# Nanobody mutations against a Burkholderiales DUF3037 domain-containing protein

Target sequence: MDMTKFYEYVVLRLAPDAIRGESINVGLAIFPQGESPVTRISASLAKVRQLDASWNSSRADRFRDAVQEIIADENRPIVERISLLAALGYCLPGEPGFFYASPATLAEEIRLVEAQYITAKNEPSRRAPRSKLHHEIAQRFKSMELLGKTADDLLDHLVVPHVSIPGTPDLKADFVYKNGVYRITQTLDYRVSSQGARQKIAEACTKVTAAQQGQKVWGDTTMKFALVCVPREVADIADSHLDLLYASGFKIFHADKAKDLAAYHAEAFAH

Starting nanobody, numbered sequentially along the chain: QVQLQESGGGLVQPGGSLRLSCAASGTIFSLSIMGWYRQAPGKERELVASIMLFNNTVYAESVEGRFTISRDNVKNTLYLQMNSLKPEDTAMYYCRDLVSLSWGQGTQVTVSS

Structure prediction before any mutation:
């Protein structure tokens, strides 16, 4: 008659700006004993948008689907699935939380976890910029009258920010420019703590993957650029990530060095 | 603590093939981002191939089409299949876990007639 089951969970989070170290807890991945795991987004859209103004129901659905794909892989132990979520920045690393619940107590136990981690009072009105380097580069393009708004602006030879790769809307290029040949520019900003820098491996892999897919869609002549900011304190960490970009055919420029930034502009906007 | 051990190097004639192996322990191998590096005498160490999350791969231009990186998550082993070997492929080959930044000890590949 006692139908008490063991539940494991991880708190799902978004970290829109790794530089500031701010994140928002948005939901739970729940692993019921003997049942398929589920993703539960319980933070309100309004609260999430206070930290990431681009957040909407479509992004929430894609986030939920990505998490669900990882946690549903029953061929992996739960610890491995959690470690993958953590490597992607979707949860903190470590062991899952847990609770016991019957059918009668399950909703209450879930509410208690949500109250502790998701609805607990925090300072959500403190917004962090998305990426300091991306913003700085966008402002530079704007001052040069090169910054476009939508993909149609590529036809007018403008630099378009935040371009989704056709056929793979979750893969984005930071900047795209087209004048005969497509040019993808990704940014990587290592002005963060050493722990933050280590976590950027997932961002680096995603940006390489996005550029690889962009090259498949827009053609083999697509040029790939990276603008990076790498403080000395984290250079050894960043260098290992940049090896992936070098091997993938990226030309890498240090945005905080005037000669490099000038060389980037000369190459990226050549006819 | 991540430990990596390479094997499978040796002497081979131009046009020949070798398969390198890297046994890994102390990491969650299926979640790792693994790579093969090489260092020729007098040159800097360079990334040759990497296998990332969801088995997405990256290859240096000099080896693309000739080398294939793969992994066996049951055996916790990373592989590099090297075909159509050239004298310029002669180097010490190293396995690396890019998450932990750990290196293996290396295995020598020599391509000469």
């Amino acid at each position: 008659m006692d139908m008490t089951k063991f539940y494991e969970y991880v708190v799902l989070r978004l970290a829109p700006d790794a530089i500031r170290g701010e994140s928002i807890n948005v939901g739970l991945a729940i692993f019921p004993q003997g049942e398929s795991p589920v993703t539960r987004i319980s933070a309100s859209l309004a609260k999430v948008r206070q930290l990431d103004a681009s957040w909407n129901s479509s992004r929430a659905d894609r986030f939920r689907d990505a998490v669900q794909e990882i946690i549903a892989d029953e061929n992996r132990p739960i610890v491995e699935r959690i470690s993958l979520l953590a490597a992607l920045g979707y949860c903190l690393p470590g062991e899952p939380g847990f609770f016991y619940a019957s059918p009668a107590t399950l909703a209450e136990e879930i509410r208690l976890v949500e109250a502790q981690y998701i609805t607990a009072k925090n300072e959500p009105s403190r917004r962090a910029p998305r990426s300091k380097l991306h913003h700085e580069i966008a402002q530079r393009f704007k001052s040069m009258e090169l910054l476009g708004k939508t993909a149609d602006d590529l036809l007018d030879h403008l630099v378009v920010p935040h371009v989704s790769i056709p056929g793979t809307p979750d893969l984005k290029a930071d900047f795209v420019y087209k004048n005969g040949v497509y040019r993808i520019t990704q940014t990587l900003d290592y002005r963060v703590s050493s722990q933050g820098a280590r976590q950027k491996i997932a961002e680096a892999c995603t940006k390489v993957t996005a550029a690889q897919q962009g090259q498949k869609v827009w053609g083999d002549t697509t040029m790939k650029f990276a603008l990076v900011c790498v403080p000395r304190e984290v250079a050894d960490i960043a260098d290992s990530h940049l090896d992936l970009l070098y091997a993938s055919g990226f030309k890498i420029f240090h945005a905080d060095k005037a000669k490099d930034l000038a060389a980037y502009h000369a190459e990226a906007f050549a006819h | 603590q991540v430990q990596l051990q390479e094997s499978g190097g040796g002497l081979v004639q131009p046009g020949g093939s070798l398969r390198l192996s890297c046994a890994a322990s102390g990491t969650i191998f299926s979640l790792s981002i693994m790579g093969w590096y090489r260092q020729a005498p007098g040159k800097e160490r360079e990334l040759v191939a990497s296998i990332m999350l969801f088995n997405n791969t990256v290859y240096a231009e000099s080896v693309e089409g000739r080398f294939t990186i793969s992994r066996d998550n049951v055996k916790n082993t990373l592989y590099l299949q090297m075909n159509s070997l050239k004298p310029e492929d002669t180097a010490m080959y190293y396995c690396r876990d890019l998450v932990s930044l750990s290196w293996g000890q290396g295995t020598q590949v020599t391509v000469s007639s």

All structures and effects were computed rather than measured, with each outcome drawn from a comparison of predicted interfaces.

## Trial 1

Phenylalanine 54 to proline in CDR2, together with arginine 96 to tryptophan in CDR3, ranked far worse than the starting nanobody, which remained the working design. The binder's Phe54 had made no consistent contact, and its Arg96 had only grazed the target's Ser240 and Asp243. The variant could not be placed reliably on the target, and such sparse contacts did not explain why.

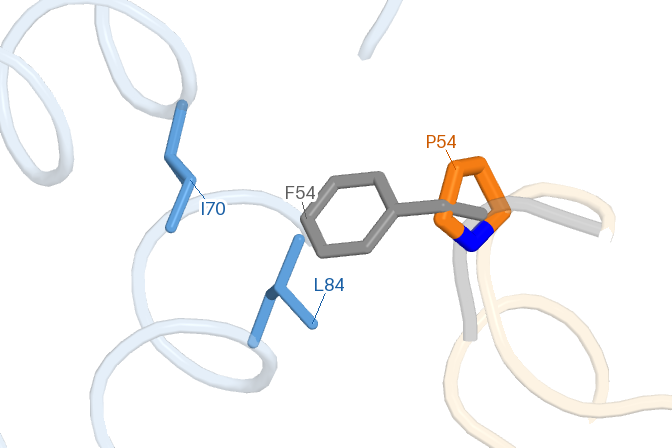
Phenylalanine 54 to proline, overlaid on the earlier pose near Ile70 and Leu84, with the old side chain gray, the new one orange and target residues blue. Only one of the repeated predictions is pictured each time, with dashes for its possible hydrogen bonds; the text counts only contacts that most of the models share.

## Trial 2

Valine 58 to arginine in CDR2 and leucine 98 to histidine in CDR3 had a strongly negative predicted effect and were dropped. Val58 had rested against the target's Ala247 and Ser248, and Leu98 against its Leu244, all helical residues. No dependable complex was modelled afterwards. Both mutations brought polar groups to largely nonpolar contacts, so either could have been responsible.

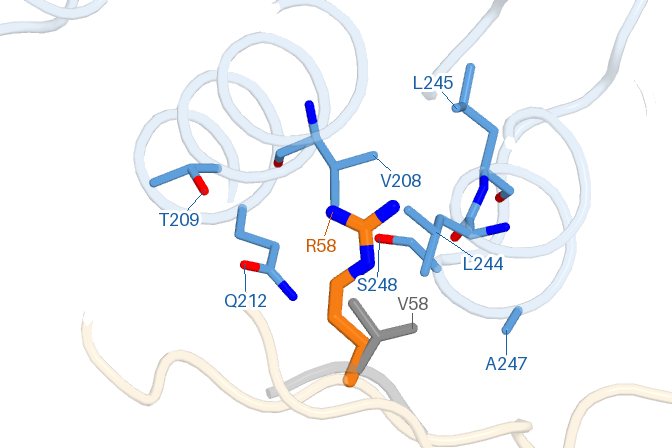
Valine 58 to arginine, overlaid on the earlier pose beside target Gln212, Leu244, Ala247 and Ser248.

## Trial 3

Phenylalanine 29 to tryptophan in CDR1 was predicted to bind better and became the working design. The phenylalanine had found no stable partner, whereas the tryptophan lay against Phe6 on a target strand, perhaps thanks to its larger ring system. The nanobody also repositioned: its Phe54 met target Gly94, its Val99 reached Phe6, and its Arg96 hydrogen-bonded to Ser240.

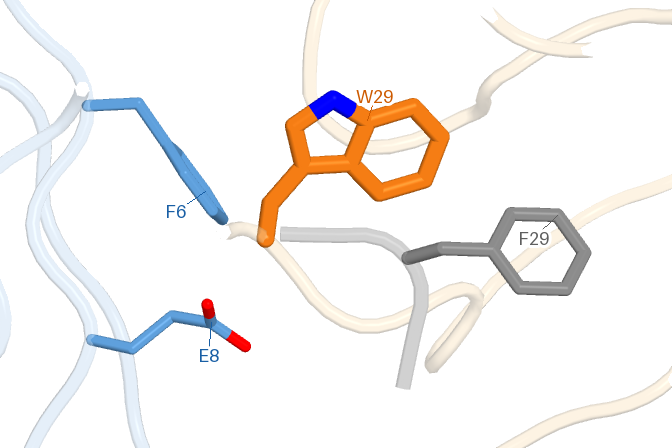
Phenylalanine 29 to tryptophan near target Phe6 and Glu8, with the old binder overlaid on the new pose.

## Trial 4

Tryptophan 29 to tyrosine, paired with valine 58 to threonine, was predicted to diminish binding sharply, and neither was kept. The binding mode became uncertain. Tyrosine offered less ring surface to the target's Phe6, while threonine, although shaped like valine, replaced a methyl with a hydroxyl at the contact with target Ala247 and Ser248. The two possible costs could not be separated.

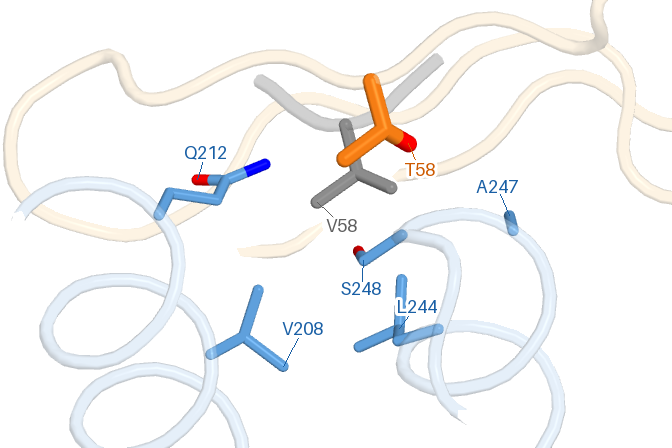
Valine 58 to threonine, shown with target Val208, Gln212, Leu244, Ala247 and Ser248.

## Trial 5

Isoleucine 33 to valine in CDR1 and valine 99 to isoleucine in CDR3 ranked better, and both were carried forward. Val33 retained the target's Ile201 and Cys205 and added Leu244. Val99 had touched target Phe6 and Tyr100, with a backbone hydrogen bond to the latter, whereas Ile99 sat against target Phe98 and Ile201.

The binder's Arg96 exchanged its Ser240 hydrogen bond for a salt bridge with Asp243, and its Leu98 gained packing and a backbone hydrogen bond with Ser240. Shortening one side chain while lengthening the other may have improved the fit against the helices, though neither mutation was tested alone.

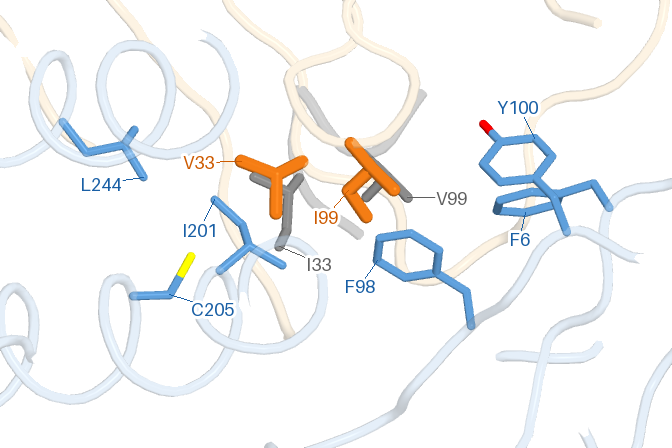
Isoleucine 33 to valine and valine 99 to isoleucine among target Phe6, Phe98, Tyr100, Ile201, Cys205 and Leu244.

## Trial 6

Leucine 31 to valine in CDR1 and methionine 52 to isoleucine in CDR2 were predicted to boost binding greatly, and the pair entered the working design. Leu31 had contacted the target's Val79, Ile82 and Pro96, while Val31 instead made a backbone hydrogen bond to Gln33 in a target loop. Ile52 kept methionine's contacts with target Cys205 and Leu244 but gave up Val208.

The nanobody settled differently, bringing its Ile28 against target Tyr100 and its Trp29 against Met3, with a backbone-to-backbone hydrogen bond from Trp29 to Thr4. Since both mutated residues lost packing partners, the benefit plausibly came from this new seating of CDR1.

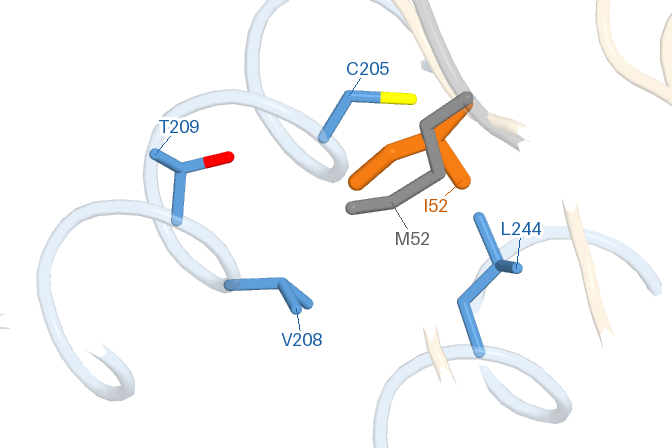
Methionine 52 to isoleucine near target Cys205, Val208, Thr209 and Leu244, with the old binder overlaid on the new pose.

## Trial 7

The predicted effect of serine 30 to glycine with serine 32 to arginine, both in CDR1, was strongly negative, so the serines stayed. Ser30 had hydrogen-bonded to the backbone of target Phe6, and Ser32 had nestled against that residue. Gly30 only brushed Glu8, and Arg32 scarcely reached Phe6 and Glu95. As the binder moved, its Trp29 lost Met3 and Thr4, and its Leu53 traded Glu8 for Glu95. Removing a hydroxyl and adding a long charged chain could each have unsettled the loop.

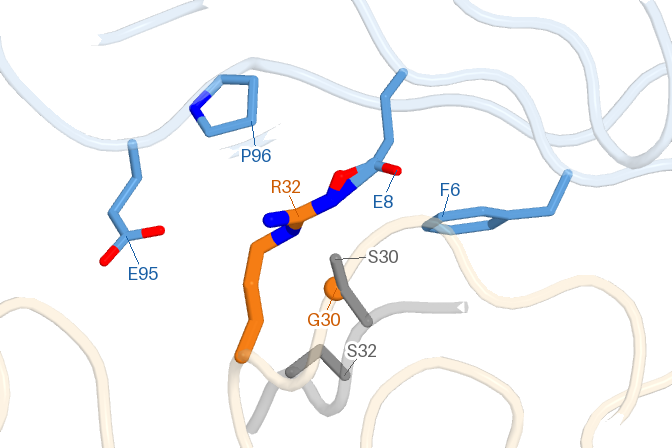
Serine 30 to glycine and serine 32 to arginine near target Phe6, Glu8, Glu95 and Pro96, with the old binder overlaid on the new pose.

## Trial 8

Isoleucine 52 to arginine and valine 58 to isoleucine ranked far worse and were discarded. Ile52 had covered the target's Cys205 and Leu244, and Val58 its Ala247 and Ser248, but the variant had no reliable placement. Burying a charge on that nonpolar patch seemed the likelier problem, although the extra bulk at position 58 could not be excluded.

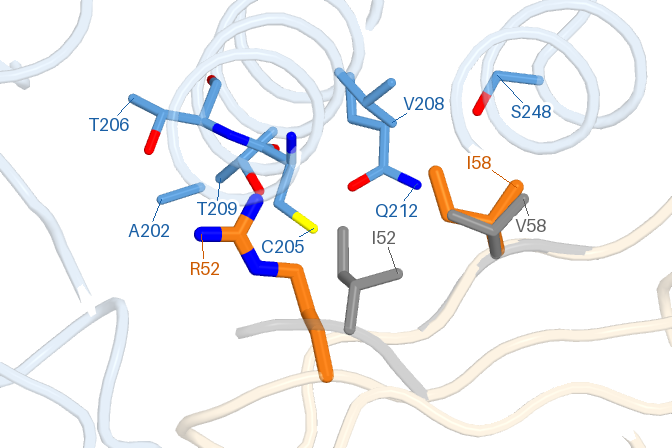
Isoleucine 52 to arginine and valine 58 to isoleucine, overlaid on the earlier pose near target Cys205, Val208, Gln212 and Ser248.

## Trial 9

On its own, leucine 98 to glycine was predicted to bind much worse, and the leucine was retained. It had leaned on the target's Ser240 and Leu244 and made a backbone hydrogen bond to Ser240. With glycine, the prediction settled on no trustworthy arrangement. Glycine can still hydrogen-bond through its backbone, which pointed to lost hydrophobic packing or a floppier CDR3.

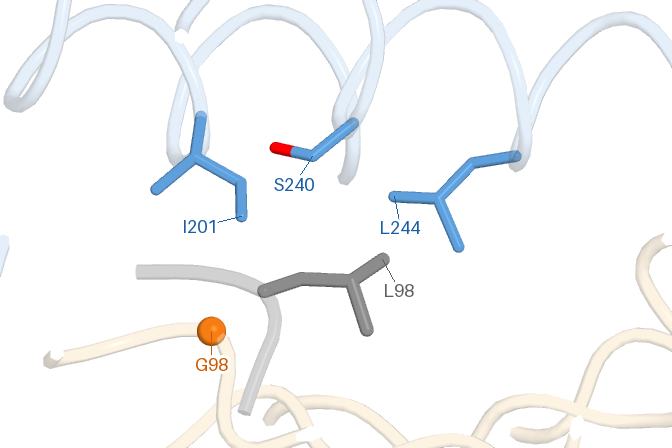
Leucine 98 to glycine, overlaid on the earlier pose beside target Ile201, Ser240 and Leu244.

## Trial 10

Leucine 53 to glutamate in CDR2 had a large negative predicted effect and was not adopted. Leu53 had bridged the target's strand residues Phe6 and Glu8 and its helical Ala202 and Cys205. The variant's position on the target was unresolved. A carboxylate there would probably have been poorly solvated and repelled by Glu8.

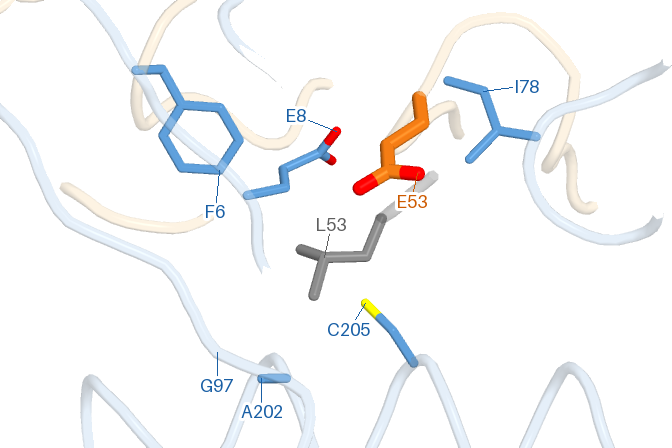
Leucine 53 to glutamate, overlaid on the earlier pose among target Phe6, Glu8, Ala202 and Cys205.

## Trial 11

Serine 32 to asparagine, combined with asparagine 55 to proline in CDR2, ranked far below the working design and was set aside. Asn32 lacked the serine's contact with target Phe6, and Pro55 lost the asparagine's marginal touch on Glu8 and Ile78. The binder shifted, separating its Ile28 from Tyr100 and its Trp29 from Met3 and Thr4. Either a larger residue at 32 or proline's backbone restriction might have displaced CDR1.

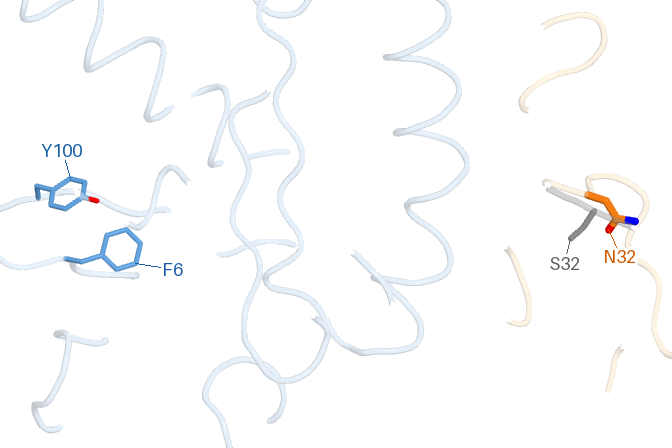
Serine 32 to asparagine, shown with target Phe6 and Tyr100.

## Trial 12

Valine 31 to leucine and leucine 98 to aspartate were predicted to weaken binding severely, and both were rejected. Val31 had bonded through backbone to target Gln33, and Leu98 had engaged Ser240 and Leu244, but the variant gave no credible complex. Leu31 had been compatible with earlier complexes, so suspicion fell more on the aspartate, which put a charge beside Leu244 and near the acidic Asp243. The reversion could also have contributed.

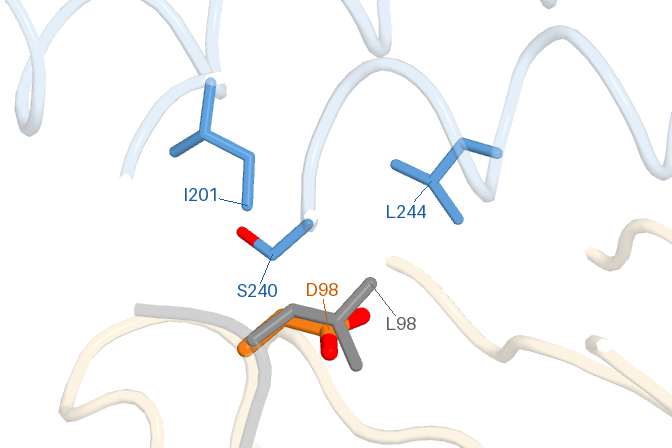
Leucine 98 to aspartate, overlaid on the earlier pose near target Ile201, Ser240 and Leu244.

## Trial 13

Valine 33 to phenylalanine was predicted to bind far worse, leaving the working design unchanged. The ring kept target Ile201, lost Cys205, and reached Phe6 and Phe98. The binder's Leu53 gained target Pro96 and Phe98, and its Trp29 moved to Tyr100. However, Ile28 lost Tyr100, and Trp29 lost both Met3 and the bond to Thr4. A site that had accepted isoleucine and valine apparently could not take a ring without rearranging CDR1.

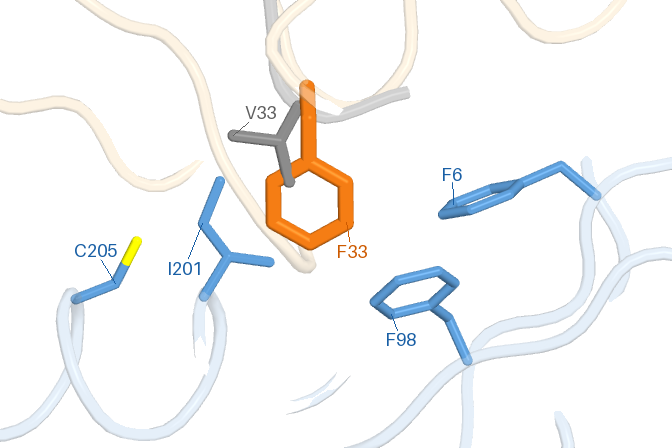
Valine 33 to phenylalanine among target Phe6, Phe98, Ile201 and Cys205.

## Trial 14

Serine 32 to isoleucine, with threonine 57 to histidine in CDR2, ranked worse and was not carried forward. His57 preserved the backbone hydrogen bond to target Gln212, but Ile32 left Phe6 and only skimmed Ile70. In the altered orientation, the binder's Ile28, Trp29 and Leu53 lost Tyr100, Met3 and Glu8, respectively. This again suggested limited room at position 32, although that position was never mutated alone.

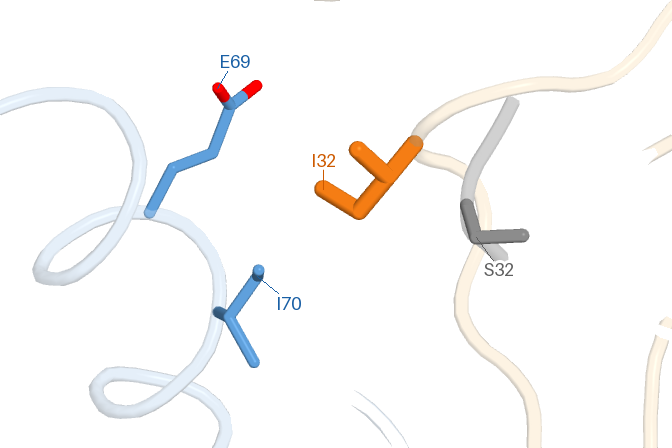
Serine 32 to isoleucine near target Glu69 and Ile70, with the old binder overlaid on the new pose.

## Final design and target preferences

The best design came from trial 6 and carried Trp29, Val31, Val33, Ile52 and Ile99. It ranked far better than the start, and its interface was predicted with confidence.

Final sequence: QVQLQESGGGLVQPGGSLRLSCAASGTIWSVSVMGWYRQAPGKERELVASIILFNNTVYAESVEGRFTISRDNVKNTLYLQMNSLKPEDTAMYYCRDLISLSWGQGTQVTVSS

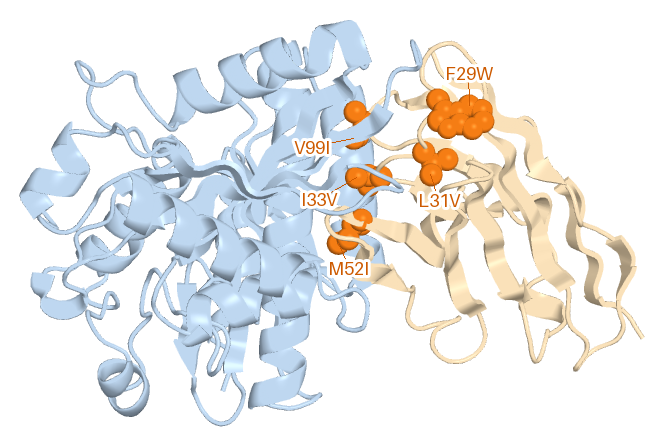
The final complex, with the target pale blue, the binder pale orange and side chains differing from the start as orange spheres.

On the target's helices, the predictions favored aliphatic binder side chains: Val33 and Ile99 at Ile201, Ile52 and Leu53 at Cys205, Leu98 at Leu244, and Val58 at Ala247. Polar partners complemented them, with the binder's Arg96 and framework Tyr37 engaging Asp243, and its Asn56 bonding to Thr209 and Gln212.

Toward the target's strands and N-terminus, they favored a large aromatic at binder position 29, small serines at 30 and 32 beside Phe6, and Ile28 against Tyr100. The binder's Phe54, initially without a steady partner, ended among target residues including Tyr9, Val10, Phe31, Ile78 and Ile82.

The clearest things to avoid, each isolated by a single mutation, were a negative charge at binder position 53, an aromatic ring at 33 and removal of the side chain at 98. Paired mutations argued more tentatively against enlarging Ser32, placing charge at 52 or 98, replacing Val58, or introducing proline at 54 or 55.